# Tuning a nanobody against Muscle-specific 20

The starting design is a nanobody with no settled place on its target, Muscle-specific 20 from Malacalcyonacea: modelling cannot say with confidence how the two fit together. All the structures and binding effects described here are computed, and none is measured.

The target sequence, which may be one domain of the protein, is: MAVENAEWEQTAREWIETVGGFKLGSDSLQHELKNGIALCNFINALQPGSVQKVSKLPGPFNQMENIKAFLDAVEKYGLAKEDTFVTVDLFEGRNMKQVIRTIYAIGRKAQEKNAPYPPLGPRESKENRRDFTKEQLEAGKHVVAMRF

The starting nanobody is: QVQLVESGGGLVQAGGSLRLSCAASGRTSSIKVVGWFRQAPGKEREFVAAIDWPSDSTYYADSVKGRFTISRDNAKNTVYLQMNSLKPEDTAVYYCAAKLTYLGPLTDPKRYDYWGQGTQVTVSS

Structure prediction before any mutation:
Amino acid sequence: MAVENAEWEQTAREWIETVGGFKLGSDSLQHELKNGIALCNFINALQPGSVQKVSKLPGPFNQMENIKAFLDAVEKYGLAKEDTFVTVDLFEGRNMKQVIRTIYAIGRKAQEKNAPYPPLGPRESKENRRDFTKEQLEAGKHVVAMRF
Amino acid sequence: QVQLVESGGGLVQAGGSLRLSCAASGRTSSIKVVGWFRQAPGKEREFVAAIDWPSDSTYYADSVKGRFTISRDNAKNTVYLQMNSLKPEDTAVYYCAAKLTYLGPLTDPKRYDYWGQGTQVTVSS
Repeated sequence: MAVENAEWEQTAREWIETVGGFKLGSDSLQHELKNGIALCNFINALQPGSVQKVSKLPGPFNQMENIKAFLDAVEKYGLAKEDTFVTVDLFEGRNMKQVIRTIYAIGRKAQEKNAPYPPLGPRESKENRRDFTKEQLEAGKHVVAMRF
Repeated sequence: QVQLVESGGGLVQAGGSLRLSCAASGRTSSIKVVGWFRQAPGKEREFVAAIDWPSDSTYYADSVKGRFTISRDNAKNTVYLQMNSLKPEDTAVYYCAAKLTYLGPLTDPKRYDYWGQGTQVTVSS
């Protein structure tokens, strides 16, 4: 399974910001998403009511419950289990590739549903335009790793 | 610091066509998205179409998809809305608007920073 570069992660970060209507901080994507709040707000922007309670309380239990609620909402949004991650992939940073792959899969689903956002992918000028390739998207499909 | 001027509105028979123009001036390099909205009497302003300024990617409301085409002339900083197969339900004041960030949905008028004055489109039976 291909490992993505910084551009792949940055593209996912920017799309979350676009959809959610907020800016993430400057730390790693894992750190910025770890508490689950941004992800819950992001999926609620795509499909209102998807996560009814988002805890802002600190502590691993509340943060992991936010991530679990996000994952449940993502499945209801229409993603297959193969395209999702498990809580520790994000919370402990064990598989951020799968987290990013999940964001891309949500982007494909949103495009199928005609969501009112620009499609997931880099913004290019006409002189430097290219489509985001199937290979770049499929490179996120990978065999991995471990669980709690 | 972005000015938008719409033109091209008018009266047209159902089934007819009309092309609206939105000329942008000022700090146009700041624009990320230009959108068209419309407002019929007694109704809220509704999203019609949008174009991403750098890439020319386009987006349409379901009610106009397949009938309307948004496009841009790079040299003239002008956005067009080609409206075909017009229906009486398309009667409205049409506004163009400029969005300076990508934050939030393309369909939310509160996310657009600059607005034109509007142009009337009337579709008769």

Residues are numbered sequentially along each chain, not by an antibody scheme. Each trial mutates the nanobody and compares the result with the parent, meaning the best design so far. CDR1, CDR2 and CDR3 are the nanobody's three binding loops.

## 1. Position 111

In which direction does tyrosine in place of Arg111, in CDR3, push binding? Downward, the prediction says. The mutation trades a flexible, positively charged side chain for a neutral aromatic ring. Neither version docks convincingly, so no contact can explain the decline, and the starting design remains the parent.

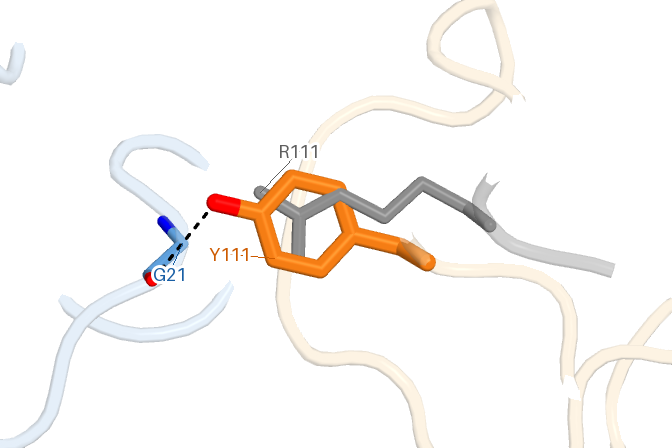
Tyrosine in place of Arg111 near target Gly21, with the old side chain in gray, the new one in orange and the target in blue. Only one of the repeated predictions is pictured each time, with dashes for its possible hydrogen bonds; a bond that most other predictions lack is treated as absent in the text.

## 2. Positions 52 and 106

Would glutamate in place of Asp52 in CDR2, with methionine in place of Leu106 in CDR3, likely compromise the nanobody's hold? Yes, the predicted hold weakens. Both mutations are conservative, one lengthening an acid and the other unbranching a hydrophobic side chain. The placement stays uncertain, leaving the cause unclear, and the pair is dropped.

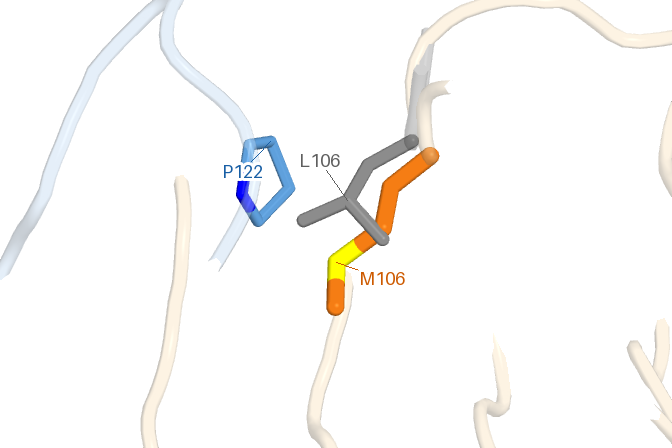
Methionine in place of Leu106 near target Pro122, with the parent laid onto the variant's pose.

## 3. Positions 56 and 105

If glutamate in place of Asp56 in CDR2 and aspartate in place of Pro105 in CDR3 were adopted, would they be worth keeping? No, modelled binding declines. CDR2 keeps its charge, while CDR3 exchanges a rigid ring for an acid. Without a reliable complex, there are no contacts to account for the loss.

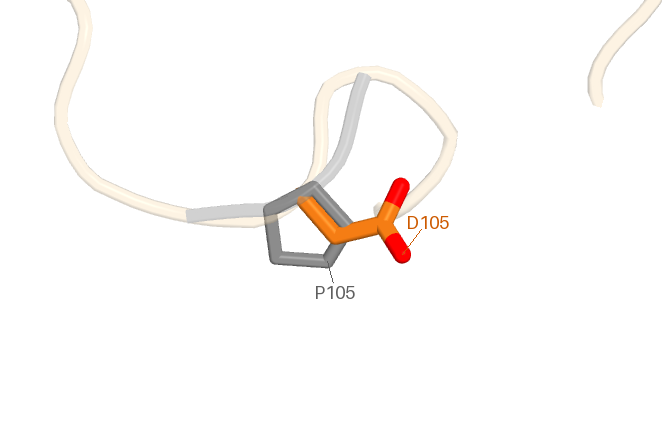
Aspartate in place of Pro105, with the parent laid onto the variant's pose and no target residue close enough to draw.

## 4. Position 105

Would you expect glycine in place of Pro105 to help the nanobody engage the target? No, it is predicted to hinder engagement. Proline restricts the backbone and glycine frees it, so CDR3 may be losing a useful shape. That is only an inference, since neither design finds a clear site. Proline stays.

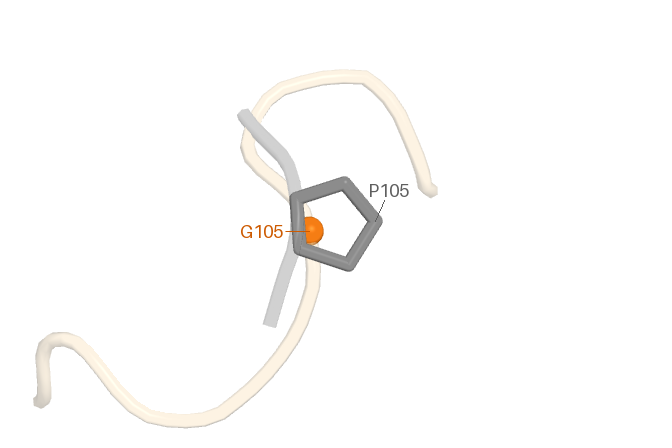
Glycine in place of Pro105, with the parent laid onto the variant's pose and no target residue within drawing range.

## 5. Positions 55 and 102

Could alanine in place of Ser55 in CDR2, with glutamine in place of Tyr102 in CDR3, cost the nanobody some grip? No, the computed grip stays about as before. Removing a hydroxyl and swapping a ring for an amide leave the docking unresolved, so this says little about either position. The parent is unchanged.

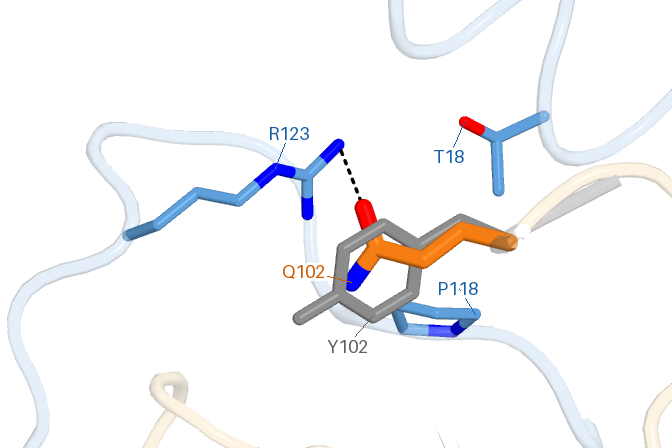
Glutamine in place of Tyr102, shown with target Thr18, Pro118 and Arg123.

## 6. Position 105

Which way does histidine in place of Pro105 move binding? Down, according to the model, and the mutation is discarded. Again there is no trustworthy interface to inspect. Still, both tiny glycine and bulkier histidine fall short here, which suggests that proline's constraint on the loop matters more than size.

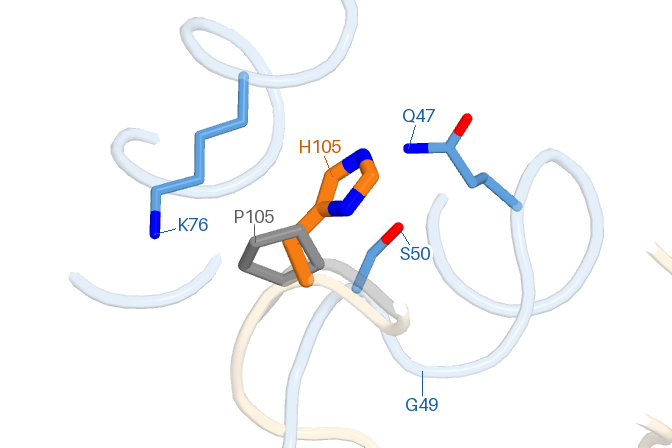
Histidine in place of Pro105 near target Gln47, Gly49, Ser50 and Lys76, with the parent laid onto the variant's pose.

## 7. Position 56

Would glycine in place of Asp56, in CDR2, likely compromise the hold? Unlikely; the hold is predicted to tighten, and this variant becomes the parent. The nanobody now has a defined position, with CDR3 against the target's helix at Glu17 and Thr18, the loop just after it, and a proline-rich loop around Pro116 to Pro118.

Gly56 itself makes no lasting contact with the target, so its benefit is probably indirect. Glycine may let CDR2 turn more comfortably, or removing the negative charge may help.

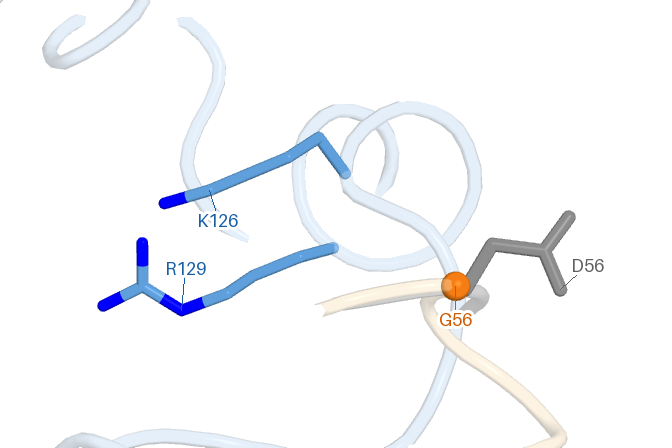
Glycine in place of Asp56, shown with target Lys126 and Arg129.

## 8. Positions 103 and 111

Would glycine in place of Leu103 and tyrosine in place of Arg111, both in CDR3, be worth keeping? No, predicted binding falls sharply. In the parent, Leu103 rests against target Glu17, Gly21 and Lys23, while Arg111 only grazes Gly21. The variant no longer docks reliably.

Stripping away the leucine side chain is a plausible cause, but tyrosine at 111 was unfavorable alone in trial 1, so both may contribute.

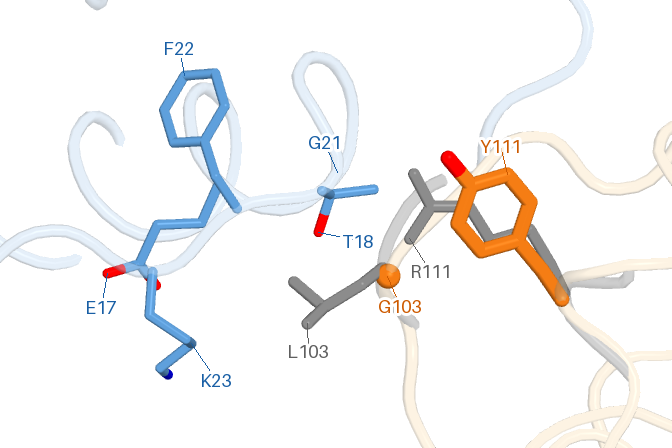
Glycine in place of Leu103 and tyrosine in place of Arg111, laid onto the parent's pose by target Glu17, Thr18, Gly21, Phe22 and Lys23.

## 9. Positions 54 and 105

Should alanine in place of Pro54 in CDR2, with tryptophan in place of Pro105 in CDR3, help engagement? No, the pair is expected to hinder it badly and is set aside. The parent's Pro54 just brushes target Arg123, whereas Pro105 sits against target Pro116 and Tyr117. With both replaced, the placement becomes uncertain.

Proline stacks well against other rings, and tryptophan may not reproduce that compact fit. Loosening two loops at once could also be responsible.

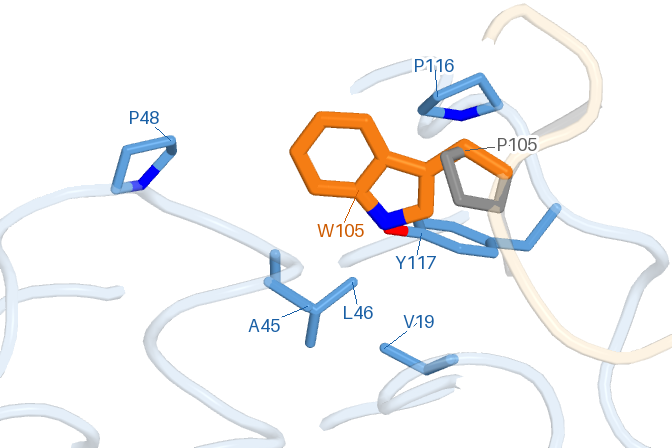
Tryptophan in place of Pro105, laid onto the parent's pose among target residues including Pro116 and Tyr117.

## 10. Positions 102 and 103

Could leucine in place of Tyr102 and arginine in place of Leu103 cost some grip? Yes, the modelled grip loosens greatly, so the parent stands. Its Tyr102 leans on target Pro118 and Arg123, and its Leu103 on Glu17, Gly21 and Lys23. The variant has no dependable binding position.

Arginine might seem a good partner for target Glu17, but it would also bring positive charge toward Lys23. That could be the problem, though the change at 102 cannot be separated from it.

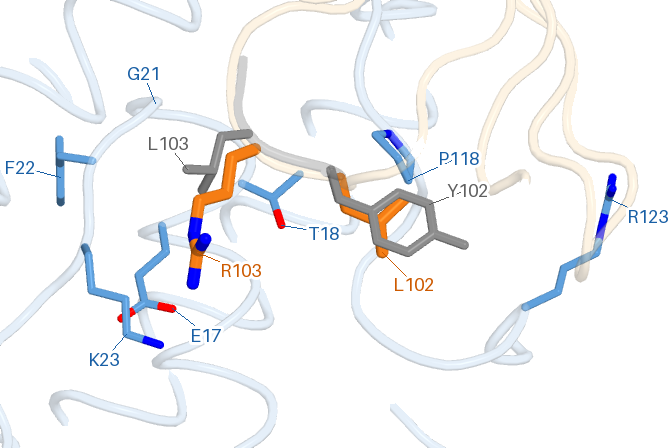
Leucine in place of Tyr102 and arginine in place of Leu103, with target residues including Glu17, Lys23, Pro118 and Arg123.

## 11. Positions 103 and 104

In which direction do threonine in place of Leu103 and aspartate in place of Gly104 push binding? Steeply downward in the prediction, and neither is kept. Beside Leu103's contacts, the parent's Gly104 forms a backbone-to-backbone hydrogen bond with target Thr18. The variant cannot be placed with any certainty.

Threonine is shorter and more polar than leucine, and aspartate adds bulk and charge where the two backbones meet. Either could disrupt this part of CDR3.

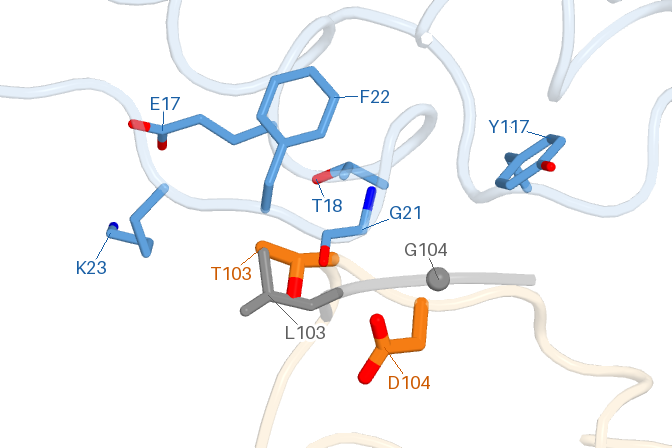
Threonine in place of Leu103 and aspartate in place of Gly104, laid onto the parent's pose near target Glu17, Thr18, Lys23 and Tyr117.

## 12. Positions 33 and 102

Would alanine in place of Val33 in CDR1, with asparagine in place of Tyr102 in CDR3, likely weaken the hold? Unlikely; the computed hold improves, and both mutations pass into the new parent. Position 33 has no steady contact before or after. Where tyrosine lay against target Pro118 and Arg123, Asn102 touches and hydrogen-bonds to target Thr18.

The nanobody also shifts. Its Asp52 meets target Pro118, its Ser55 meets Pro119, and its Tyr59 moves from Pro118 to Pro116. Losing the large ring may let CDR2 settle onto the proline-rich loop, although Ala33 could be helping from within the nanobody.

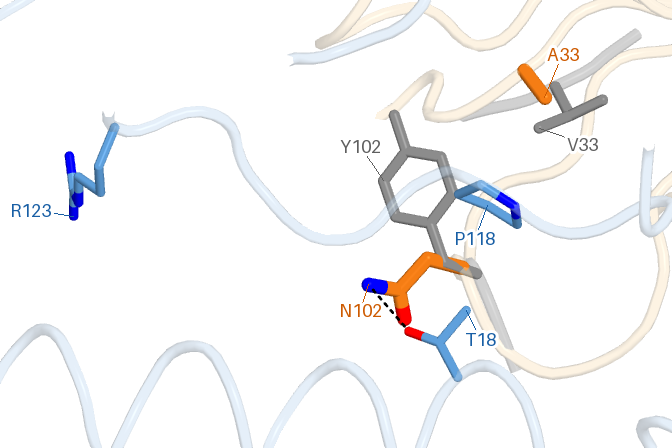
Asparagine in place of Tyr102 and alanine in place of Val33, with target Thr18, Pro118 and Arg123.

## 13. Positions 102 and 104

If serine in place of Asn102 and tyrosine in place of Gly104 were adopted, would they be worth keeping? No, predicted binding drops a long way. Both parent residues hydrogen-bond to target Thr18, and with both replaced the model loses track of where the nanobody sits.

Serine has less reach than asparagine, and tyrosine may crowd the close backbone approach that glycine allows. Crowding would also fit aspartate at 104 in trial 11, but neither trial isolates that position.

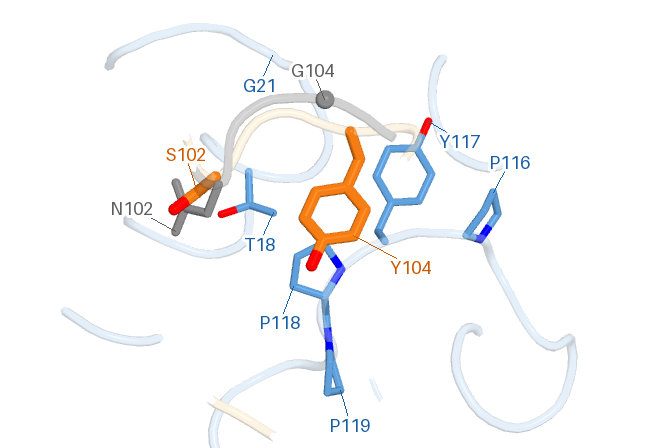
Serine in place of Asn102 and tyrosine in place of Gly104, laid onto the parent's pose near target Thr18, Gly21 and Pro116 to Pro119.

## 14. Positions 57 and 103

Would you expect asparagine in place of Ser57 in CDR2, with arginine in place of Leu103 in CDR3, to aid engagement? No, modelled engagement suffers greatly, and the parent is retained. Ser57 had been touching target Pro119, and Leu103 target Glu17 and Lys23; the variant has no clear docking position.

Arginine at 103 also features in trial 10 with a different partner, making it the likelier culprit without clearing asparagine.

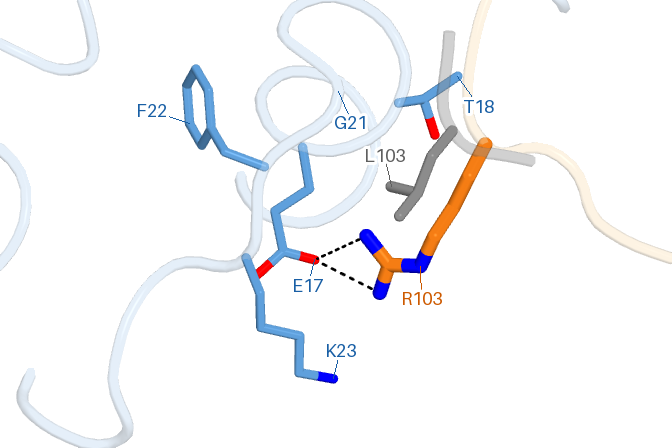
Arginine in place of Leu103, shown with target Glu17, Thr18, Gly21, Phe22 and Lys23.

## 15. Positions 34 and 57

Could methionine in place of Val34 in CDR1, with tryptophan in place of Ser57 in CDR2, cost some grip? No, the predicted grip tightens greatly, and this design becomes the parent. Neither residue at 34 contacts the target steadily. At 57, serine reached only target Pro119, while tryptophan spreads across Tyr117, Pro118 and Pro119.

The pose adjusts again. The nanobody's Asp52 gains a salt bridge with target Arg123, and its Tyr59 a hydrogen bond to the backbone of target Asn114. In exchange, Ser55 stops resting on Pro119, and Leu106 gives up its packing against Pro116 and Tyr117. A broad aromatic face suits proline rings, so tryptophan probably drives the gain, but Met34 may share the credit.

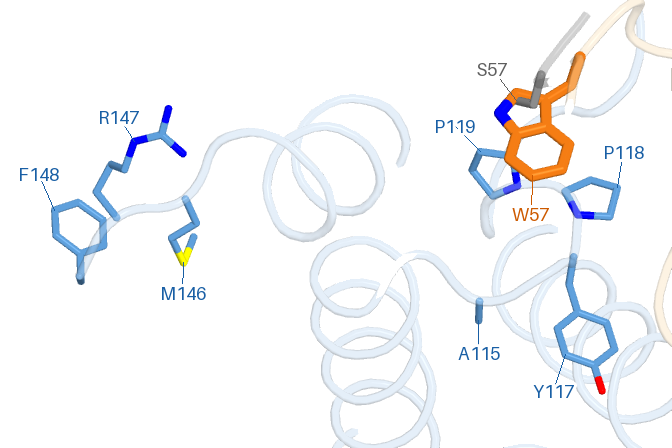
Tryptophan in place of Ser57, with target residues including Tyr117, Pro118 and Pro119.

## 16. Positions 103 and 105

Which way do tyrosine in place of Leu103 and lysine in place of Pro105 send binding? Far downward, the model predicts, so neither is carried forward. Leucine touches target Glu17, Gly21, Phe22 and Lys23, whereas tyrosine keeps only Glu17 and Gly21. Lysine still lies against target Pro116 and Tyr117, as proline did. Elsewhere, the nanobody's Asn102 gains a hydrogen bond to target Arg123, and its Thr107 loses contact with Pro116.

The flat ring seems to fit less fully than leucine, and lysine may touch the same neighbors without holding the loop in shape.

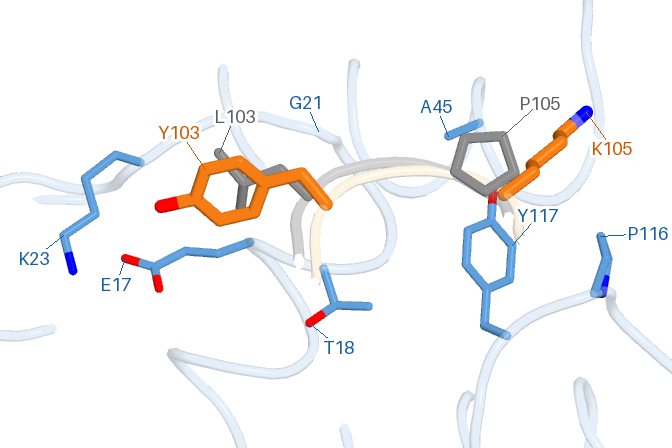
Tyrosine in place of Leu103 and lysine in place of Pro105, with target residues including Glu17, Gly21, Lys23, Pro116 and Tyr117.

## The resulting design

The best design overall comes from trial 15 and carries Ala33, Met34, Gly56, Trp57 and Asn102. It is predicted to bind far better than the start, through a confidently modelled interface.

Its sequence is: QVQLVESGGGLVQAGGSLRLSCAASGRTSSIKAMGWFRQAPGKEREFVAAIDWPSGWTYYADSVKGRFTISRDNAKNTVYLQMNSLKPEDTAVYYCAAKLTNLGPLTDPKRYDYWGQGTQVTVSS

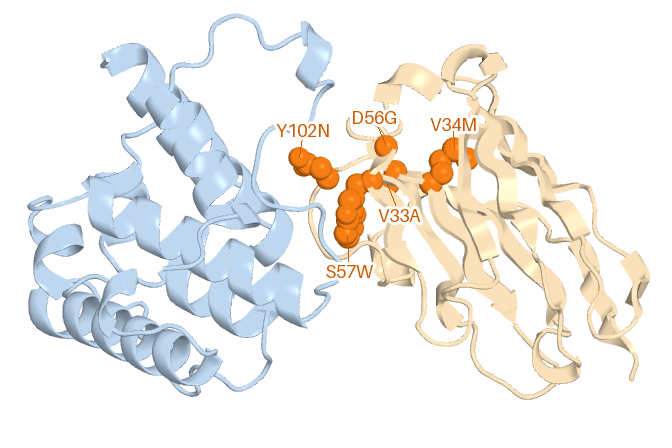
The whole final complex, with the target in pale blue, the nanobody in pale orange and side chains that differ from the start as orange spheres.

## What this target wants

The predictions favor a binder that spans two patches. On the target's Glu17 to Lys23 patch, they favor a branched hydrophobic leucine at binder position 103, flanked by compact Asn102 and Gly104, whose backbones hydrogen-bond to target Thr18.

Along the target's Asn114 to Pro119 loop, they favor rings. The binder's Trp57 covers Tyr117 to Pro119, its Tyr59 covers Asn114 to Pro116, and its Pro105 meets Pro116 and Tyr117. Binder Leu106 adds a backbone hydrogen bond to Pro116, with Thr107 resting alongside. Target Arg123 takes a salt bridge from the acidic Asp52 and a backbone hydrogen bond from Ser55. Glycine is preferred to aspartate at binder position 56, despite making no steady contact.

The predictions argue against replacing Leu103 or Pro105, or adding a side chain at Gly104. Only the warning about Pro105 draws on single mutations; the others come from pairs and are less certain.